The target is MraZ, a transcriptional regulator from Alphaproteobacteria.

Target sequence: MAVFLSTFENRVDRKGRVSVPASFRSVLSRQKSASIILYPSFKHSCLEGSGDDRIQEIVSSIDALDVFSDEAENLQTILADARQLAIDSDGRIILPLDFLQHIGVEDIAAFVGLGKSFQIWSPDNFREHQKKNRSRAREQGATLRIISPKSGENYK

Starting minibinder: SEELSIPEEEFQGYYQEIYRRGKELGAEPEELYELFFEVMKEVAKKKPGITDPELLERFFQSLPPEAFMQFNTLVDIYAEDQEEEESQ

Predicted starting complex, target first:
């Protein structure tokens, strides 16, 4: 299946070298991508990642937009910030130092699968993000329980 | 094309089903990702009856990144609940 799935933590060396998870490399291989595209997220202290097809998607999306729209400017900013990183024969990439500083990664990076794309986080920042997400999900789940009580638990 | 998209409210039902199956099977948190594929394949087969492997792959690729992040959160919740149960 050609989707980025699950989460992985890999060690980053002093040169910024990190292994891309084996399952992520399998997805990239099915897409015939020899590299990954990374750019800083606008929403979180993480990197947005994908195979080579994402760049062409962004370029095509810009061509379909009003050149002066906010959406076109956002996509153009992504292209300006994006880095194409080759995956070496050992399955590793070299993360630029400015990217590592931006996301607060020192010696461990978390790869987070999101289907067509993935993200790279510091483990501490991802844990904090997930803590917020869990709190939000439990609040929404409690609301769903009120609207849809434990009907599947009609036992004593 | 958005014909393969799933409304956000339906995802909550699918997450509850995955959680429930995990508990029934005694699954480890990491094993929920296999259940995710199983449940979403069942969804694809019913809407619009996708059984072709190429269309099934496009269906999974059409799922929004938010759905995958919500599922990652579900796995964390499942792991927390399992730890809580073991500490009783």
């Amino acid at each position: 299946m050609a989707v980025f799935l699950s989460t992985f933590e890999n060690r980053v060396d002093r040169k910024g070298r990190v292994s891309v998870p084996a399952s992520f490399r399998s997805v990239l291989s099915r897409q015939k991508s020899a590299s990954i595209i990374l750019y800083p997220s606008f929403k979180h202290s993480c990197l947005e990642g994908s195979g080579d097809d994402r760049i062409q998607e962004i370029v095509s999306s810009i061509d379909a937009l009003d050149v002066f729209s906010d959406e076109a400017e956002n996509l153009q900013t992504i292209l300006a910030d994006a880095r194409q990183l080759a995956i070496d024969s050992d399955g590793r990439i070299i993360l630029p130092l400015d990217f590592l500083q931006h996301i607060g990664v020192e010696d461990i990076a978390a790869f987070v699968g999101l289907g067509k794309s993935f993200q790279i986080w510091s483990p501490d920042n991802f844990r904090e993000h997930q803590k917020k997400n869990r709190s939000r999900a439990r609040e929404q789940g409690a609301t769903l329980r009120i609207i849809s009580p434990k009907s599947g638990e009609n036992y004593k | 094309s958005e014909e393969l998209s799933i409304p956000e409210e339906e995802f909550q039902g699918y997450y509850q089903e995955i959680y429930r199956r995990g508990k029934e099977l005694g699954a480890e948190p990491e094993e929920l990702y296999e259940l995710f594929f199983e449940v979403m394949k069942e969804v694809a087969k019913k809407k619009p009856g996708i059984t072709d492997p190429e269309l099934l792959e496009r269906f999974f690729q059409s799922l929004p990144p938010e759905a995958f992040m919500q599922f990652n959160t579900l796995v964390d919740i499942y792991a927390e609940d399992q730890e809580e149960e073991e500490s009783q």

The site combines a hydrophobic patch around target L5 and L114 with a polar helix bearing Q130, R134 and R138. The binder covers the patch with Y33, F37, F68 and M69, and meets the helix with T73, D76 and E80. Every structure and outcome here is computed from modelled complexes, not measured. Replacements are always in the binder, and each round starts from the incumbent, the best design so far.

If you try Q61R and N72H, what outcome for binding do you anticipate?

Prediction: An improvement. H72 keeps the asparagine's hydrogen bond to the backbone of target G113 and adds packing against target S6 and T7. R61 stays against target K116 but, in this model, loses the glutamine's bond to the target's A2 backbone. The histidine ring plausibly supplies the gain, though neither replacement is tested alone. Both carry forward.

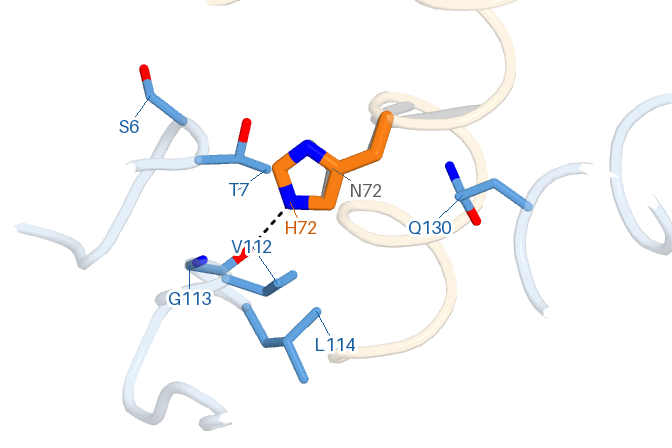
N72H near target S6, T7 and G113, with the old side chain gray, the new one orange and target residues blue. Dashes in these pictures mark polar contacts in a single prediction; some don't hold up in repeat predictions, and the text doesn't count them.

Does the variant with Y33A, F60W, F68Y and T73S hold the target more tightly?

Prediction: Seemingly not; its grip loosens greatly. A33 gives up target S6, and S73 still bonds to target Q130 but no longer reaches N133 or R134. W60 and Y68 keep their predecessors' contacts. The binder shifts, and its D76 loses a hydrogen bond to target Q130. Trimming two packing side chains may explain part of the decline.

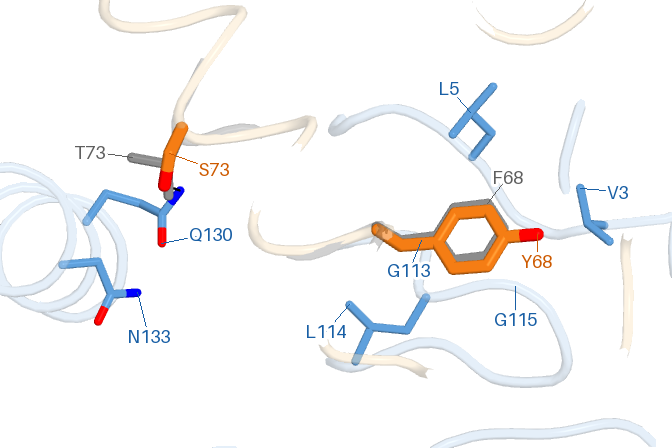
F68Y and T73S with target L5, L114, Q130 and N133.

Would E57R, F60N, F68E and E80K strengthen the binder's grip?

Prediction: No, they weaken it severely, and no reliable bound arrangement emerges. In the incumbent, E57 pairs with target R30, and E80 with target R134 and R138. Reversing those charges probably brings repulsion, while F68E offers a carboxylate to the target's leucines.

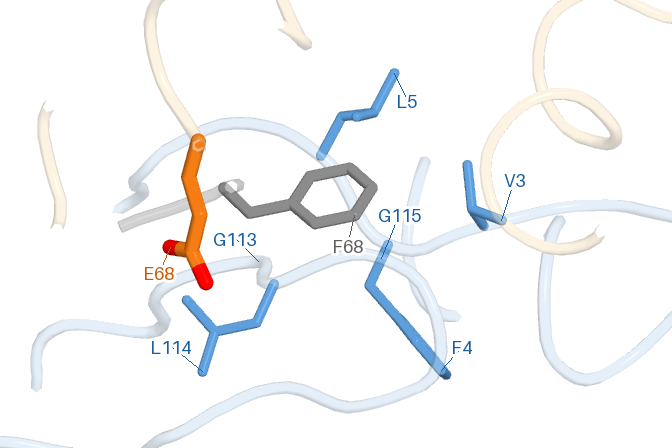
F68E beside target L5, L114 and G115.

What's the verdict on F68R with E80W?

Prediction: Unfavourable, with far weaker binding. The variant cannot be placed with confidence, so we reason from the old contacts. Arginine likely suits the hydrophobic patch poorly, and tryptophan cannot reproduce the glutamate's salt bridges to target R134 and R138.

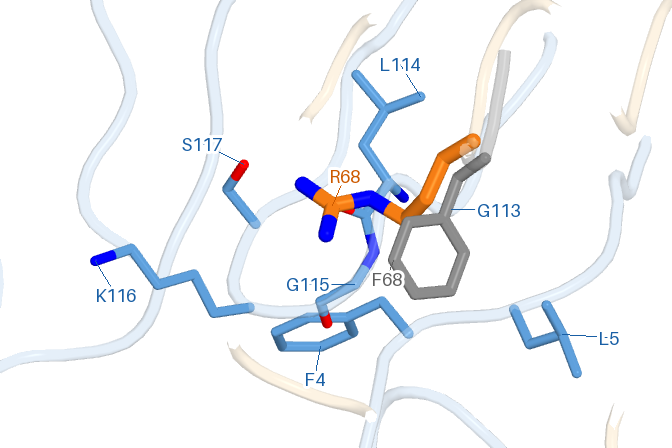
F68R, overlaid on the earlier design's pose, near target L5, L114 and K116.

Do Y33S and D76Q improve binding?

Prediction: No, they make it worse. S33 retains target L5 but loses S6. Neutral Q76 gives up the salt bridge to target R134 and the hydrogen bond to Q130, merely grazing both residues. Binder E80 and D81 also lose their bridges to target R138. A new contact between binder F71 and target L5 apparently cannot compensate.

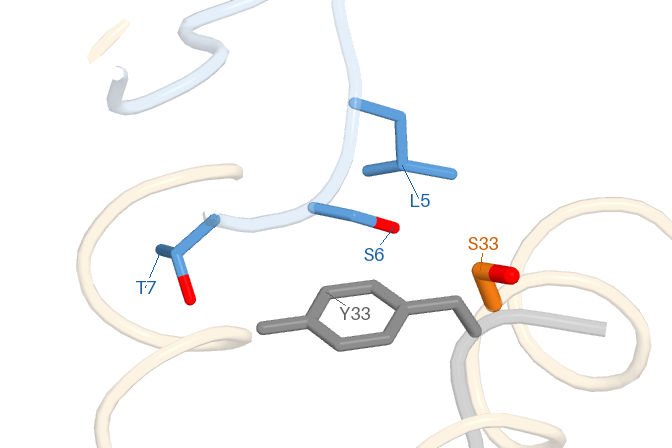
Y33S beside target L5, S6 and T7.

Where does the variant with F68L and E80A stand relative to the incumbent?

Prediction: Behind it. F68 spans target L5, L114 and G115, whereas the smaller leucine reaches only L114. A80 loses hold of target R134 and R138. Either loss could explain the decline, which comes despite a new salt bridge from binder R61 to target D53.

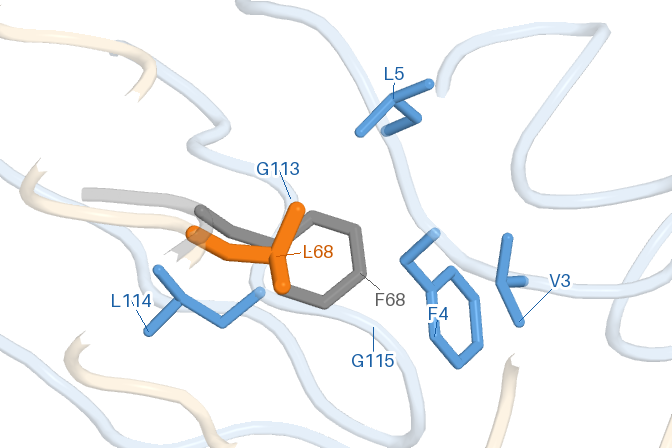
F68L with target L5, L114 and G115.

What would you expect from F37Y together with F68E?

Prediction: A steep decline, with no dependable model of the complex. Binder F37 ordinarily rests on target M1, V3 and L5, sharing that leucine with binder F68. Burying a hydroxyl and a charge on this nonpolar surface would probably cost them favourable interactions with water.

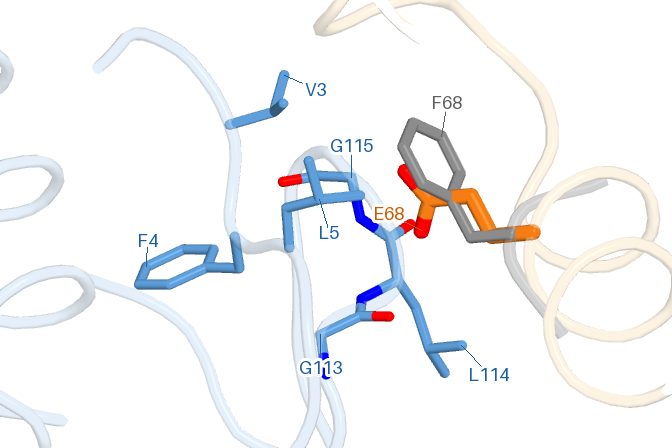
F68E, superimposed on the earlier design's pose, near target V3, L5 and L114.

Does the variant with Y33T, E57D, F68H and D81Q hold on more tightly?

Prediction: Seemingly not; its grip is much looser. H68 loses target L5, while D57 and Q81 give up salt bridges to target R30 and R138, respectively. New contacts appear, including hydrogen bonds from T33 to target S6 and from D57 to the target's A2 backbone, but they seem a poor exchange for the lost packing and charge pairing.

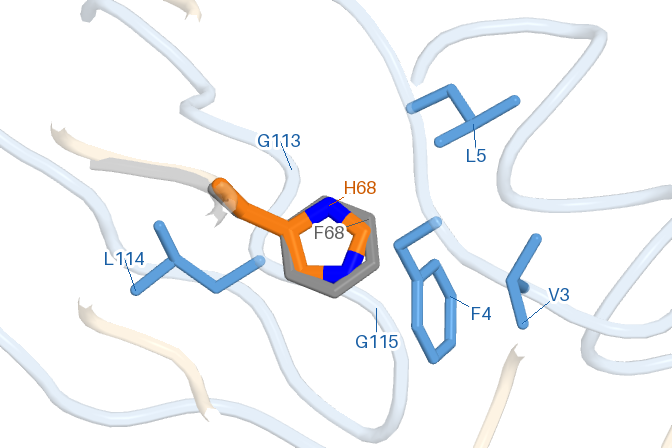
F68H near target L5, L114 and G115.

Would E10D, Q12P, Q16R and F71L strengthen the grip?

Prediction: Yes, they strengthen binding. None of the original residues touches the target steadily. Now P12 lies against target T143 and R16 against target I147, while L71 brushes target L5 and D10 stays out of contact. Proline's ring and arginine's long chain may give the binder's first helix a foothold on the target loop bearing T143, though no single replacement can claim the credit. All four join the incumbent.

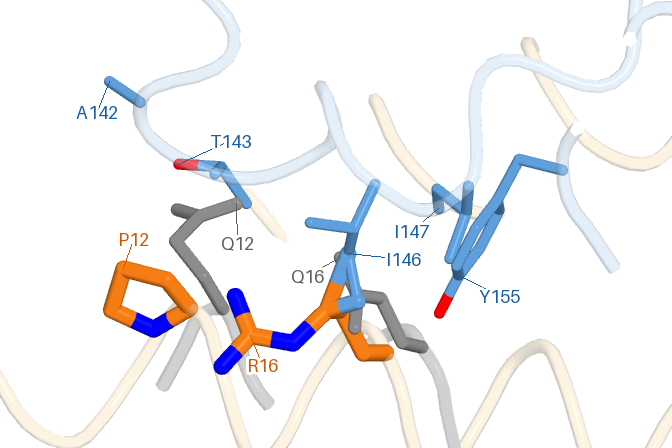
Q16R and Q12P with target T143 and I147.

What's the verdict on E9S, Y15N, R61L and E84A?

Prediction: Neutral, with binding about unchanged. N15 loses the tyrosine's packing on target T143 and L144, and binder P12 leaves T143 as the pose shifts. R61, which in this incumbent does bond to the target's A2 backbone, yields to a leucine lying against target V3 and K116. Binder positions 9 and 84 make no lasting contact. Gains may offset losses, and the incumbent stays.

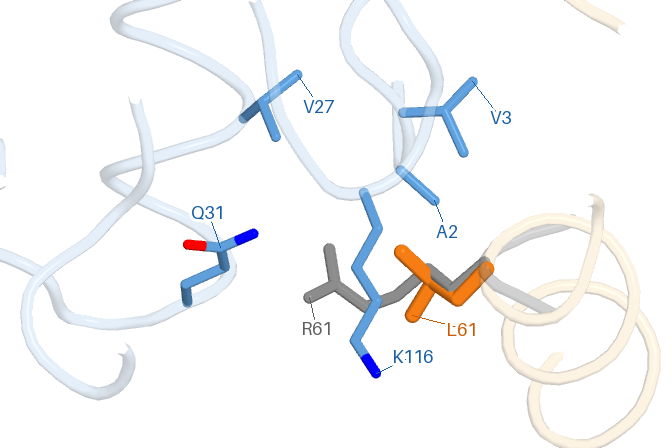
R61L near target A2, V3 and K116.

Do L4Y and G13A improve binding?

Prediction: No, they are roughly neutral. Neither position has a stable target contact before or after, which probably explains why the added bulk matters so little. Neither replacement is kept.

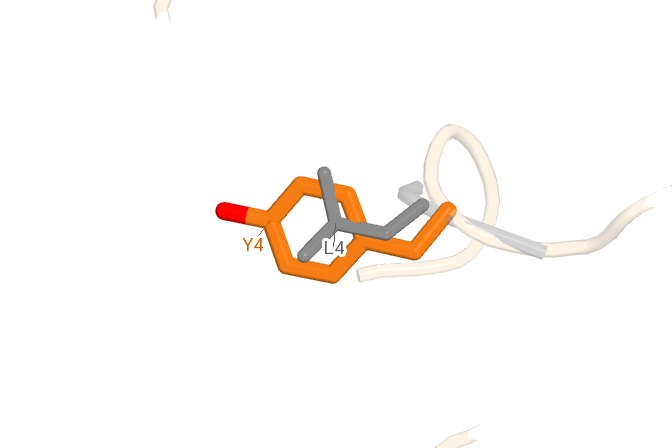
L4Y, with no target residue close enough to be drawn.

Where does the variant with Q70R, L74V, D76G and D81Q stand against the incumbent?

Prediction: Far behind, with no convincing docked arrangement. In the incumbent, Q70 and L74 rest on target T143 and L144, while D76 and D81 pair with target R134 and R138. Removing both acids probably weakens that attraction, and glycine and valine may also destabilize the binder helix carrying them.

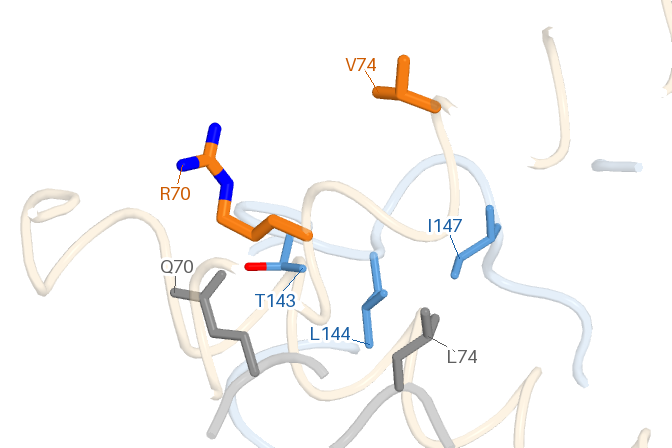
Q70R and L74V, overlaid on the earlier design's pose, with target T143, L144 and I147.

If you try R16E, P53E, R61A and P65S, what do you anticipate?

Prediction: A decline. A61 loses the hydrogen bond to target A2 and only skims V3 and K116, and binder E57 stops packing against A2. E16 trades target I147 for L144 and R145, bonding to the latter's backbone. S65 sits against target L114, and E53 has no steady partner. The loosened hold on the target's N-terminus may matter, but the mixed contacts leave the cause unsettled.

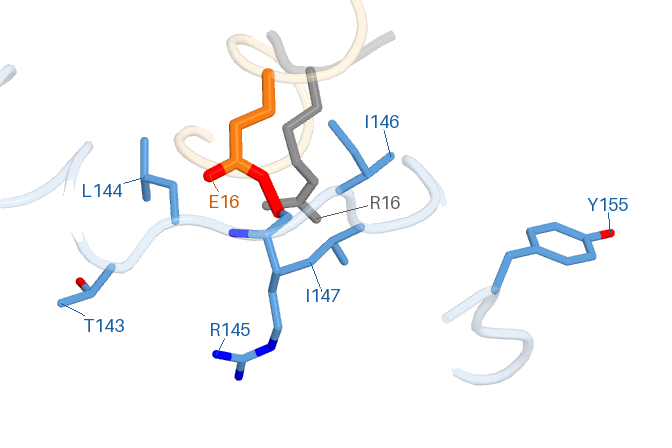
R16E near target L144, R145 and I147.

Does the variant with H72F and D81E hold the target more tightly?

Prediction: Seemingly not; its grip loosens sharply, and its placement becomes uncertain. Phenylalanine has no ring nitrogen to reproduce the histidine's hydrogen bond to target G113. D81E keeps the charge that pairs with target R138 but lengthens its reach. H72F is the likelier cause, though it is not isolated.

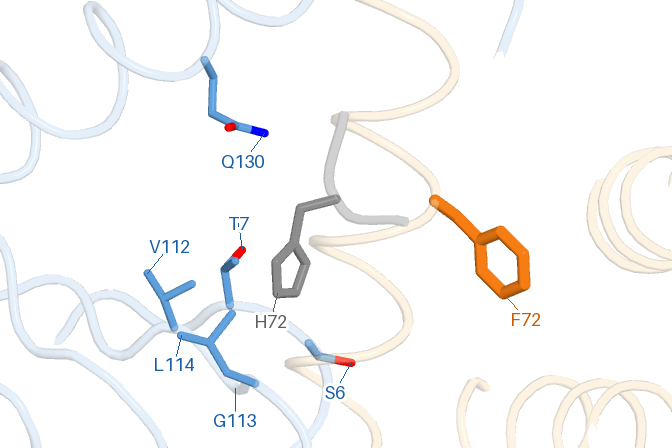
H72F, laid onto the earlier design's pose, beside target S6, T7 and G113.

Would Y15E and H72F strengthen the binder's grip?

Prediction: No, they weaken it greatly, again leaving no trustworthy complex. Y15E removes a ring from target T143 and L144, but the earlier variant containing Y15N tolerates that loss. Suspicion therefore falls on H72F, which could leave the target's backbone without its polar partner, although the new charge may contribute.

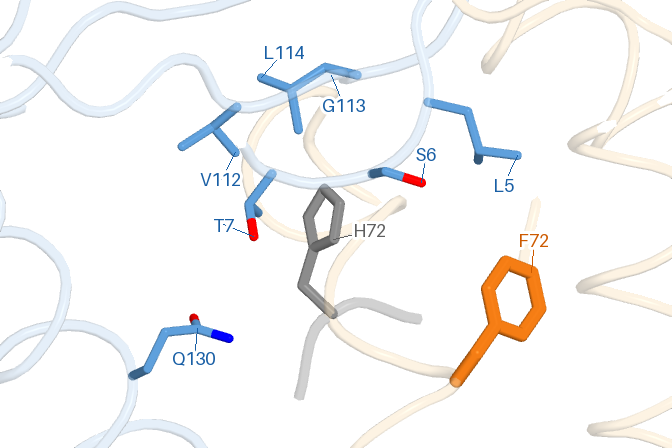
H72F, superimposed on the earlier design's pose, near target L5, S6, T7 and G113.

The best design overall carries E10D, Q12P, Q16R, Q61R, F71L and N72H. Its interface is modelled with confidence, and it is predicted to bind better than the start.

Final sequence: SEELSIPEEDFPGYYREIYRRGKELGAEPEELYELFFEVMKEVAKKKPGITDPELLERFFRSLPPEAFMQLHTLVDIYAEDQEEEESQ

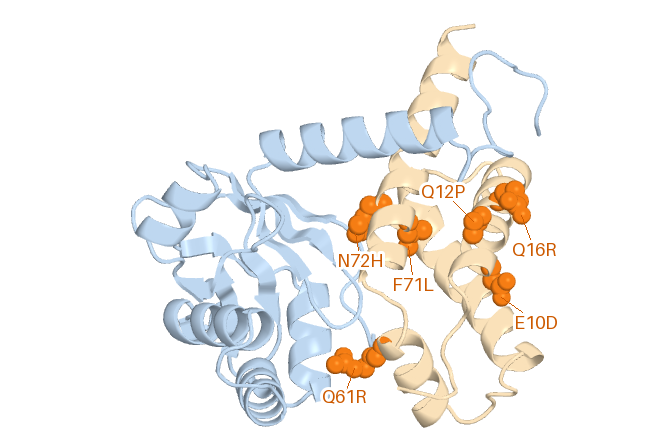
The whole final complex, with the target pale blue, the binder pale orange and side chains that differ from the start as orange spheres.

So what does MraZ want from a binder? Because the replacements come in groups, each positional preference is an inference. On the hydrophobic patch, the predictions favour phenylalanine at binder position 68, spanning target L5, L114 and G115, supported by binder Y33, F37 and M69. Beside it, they favour histidine at binder position 72, a ring that can both pack and hydrogen-bond to the target's backbone.

They also favour acids at binder positions 76, 80 and 81, facing target R134 and R138, and at 57, facing target R30. Binder T73 combines a hydrogen bond with packing, position 61 appears to accept either arginine or leucine against target K116, and binder P12 and R16 extend the interface to target T143 and I147.

The predictions argue against charged or smaller side chains at binder position 68, shrinking Y33, removing or reversing the interface acids, and placing a purely nonpolar ring at 72.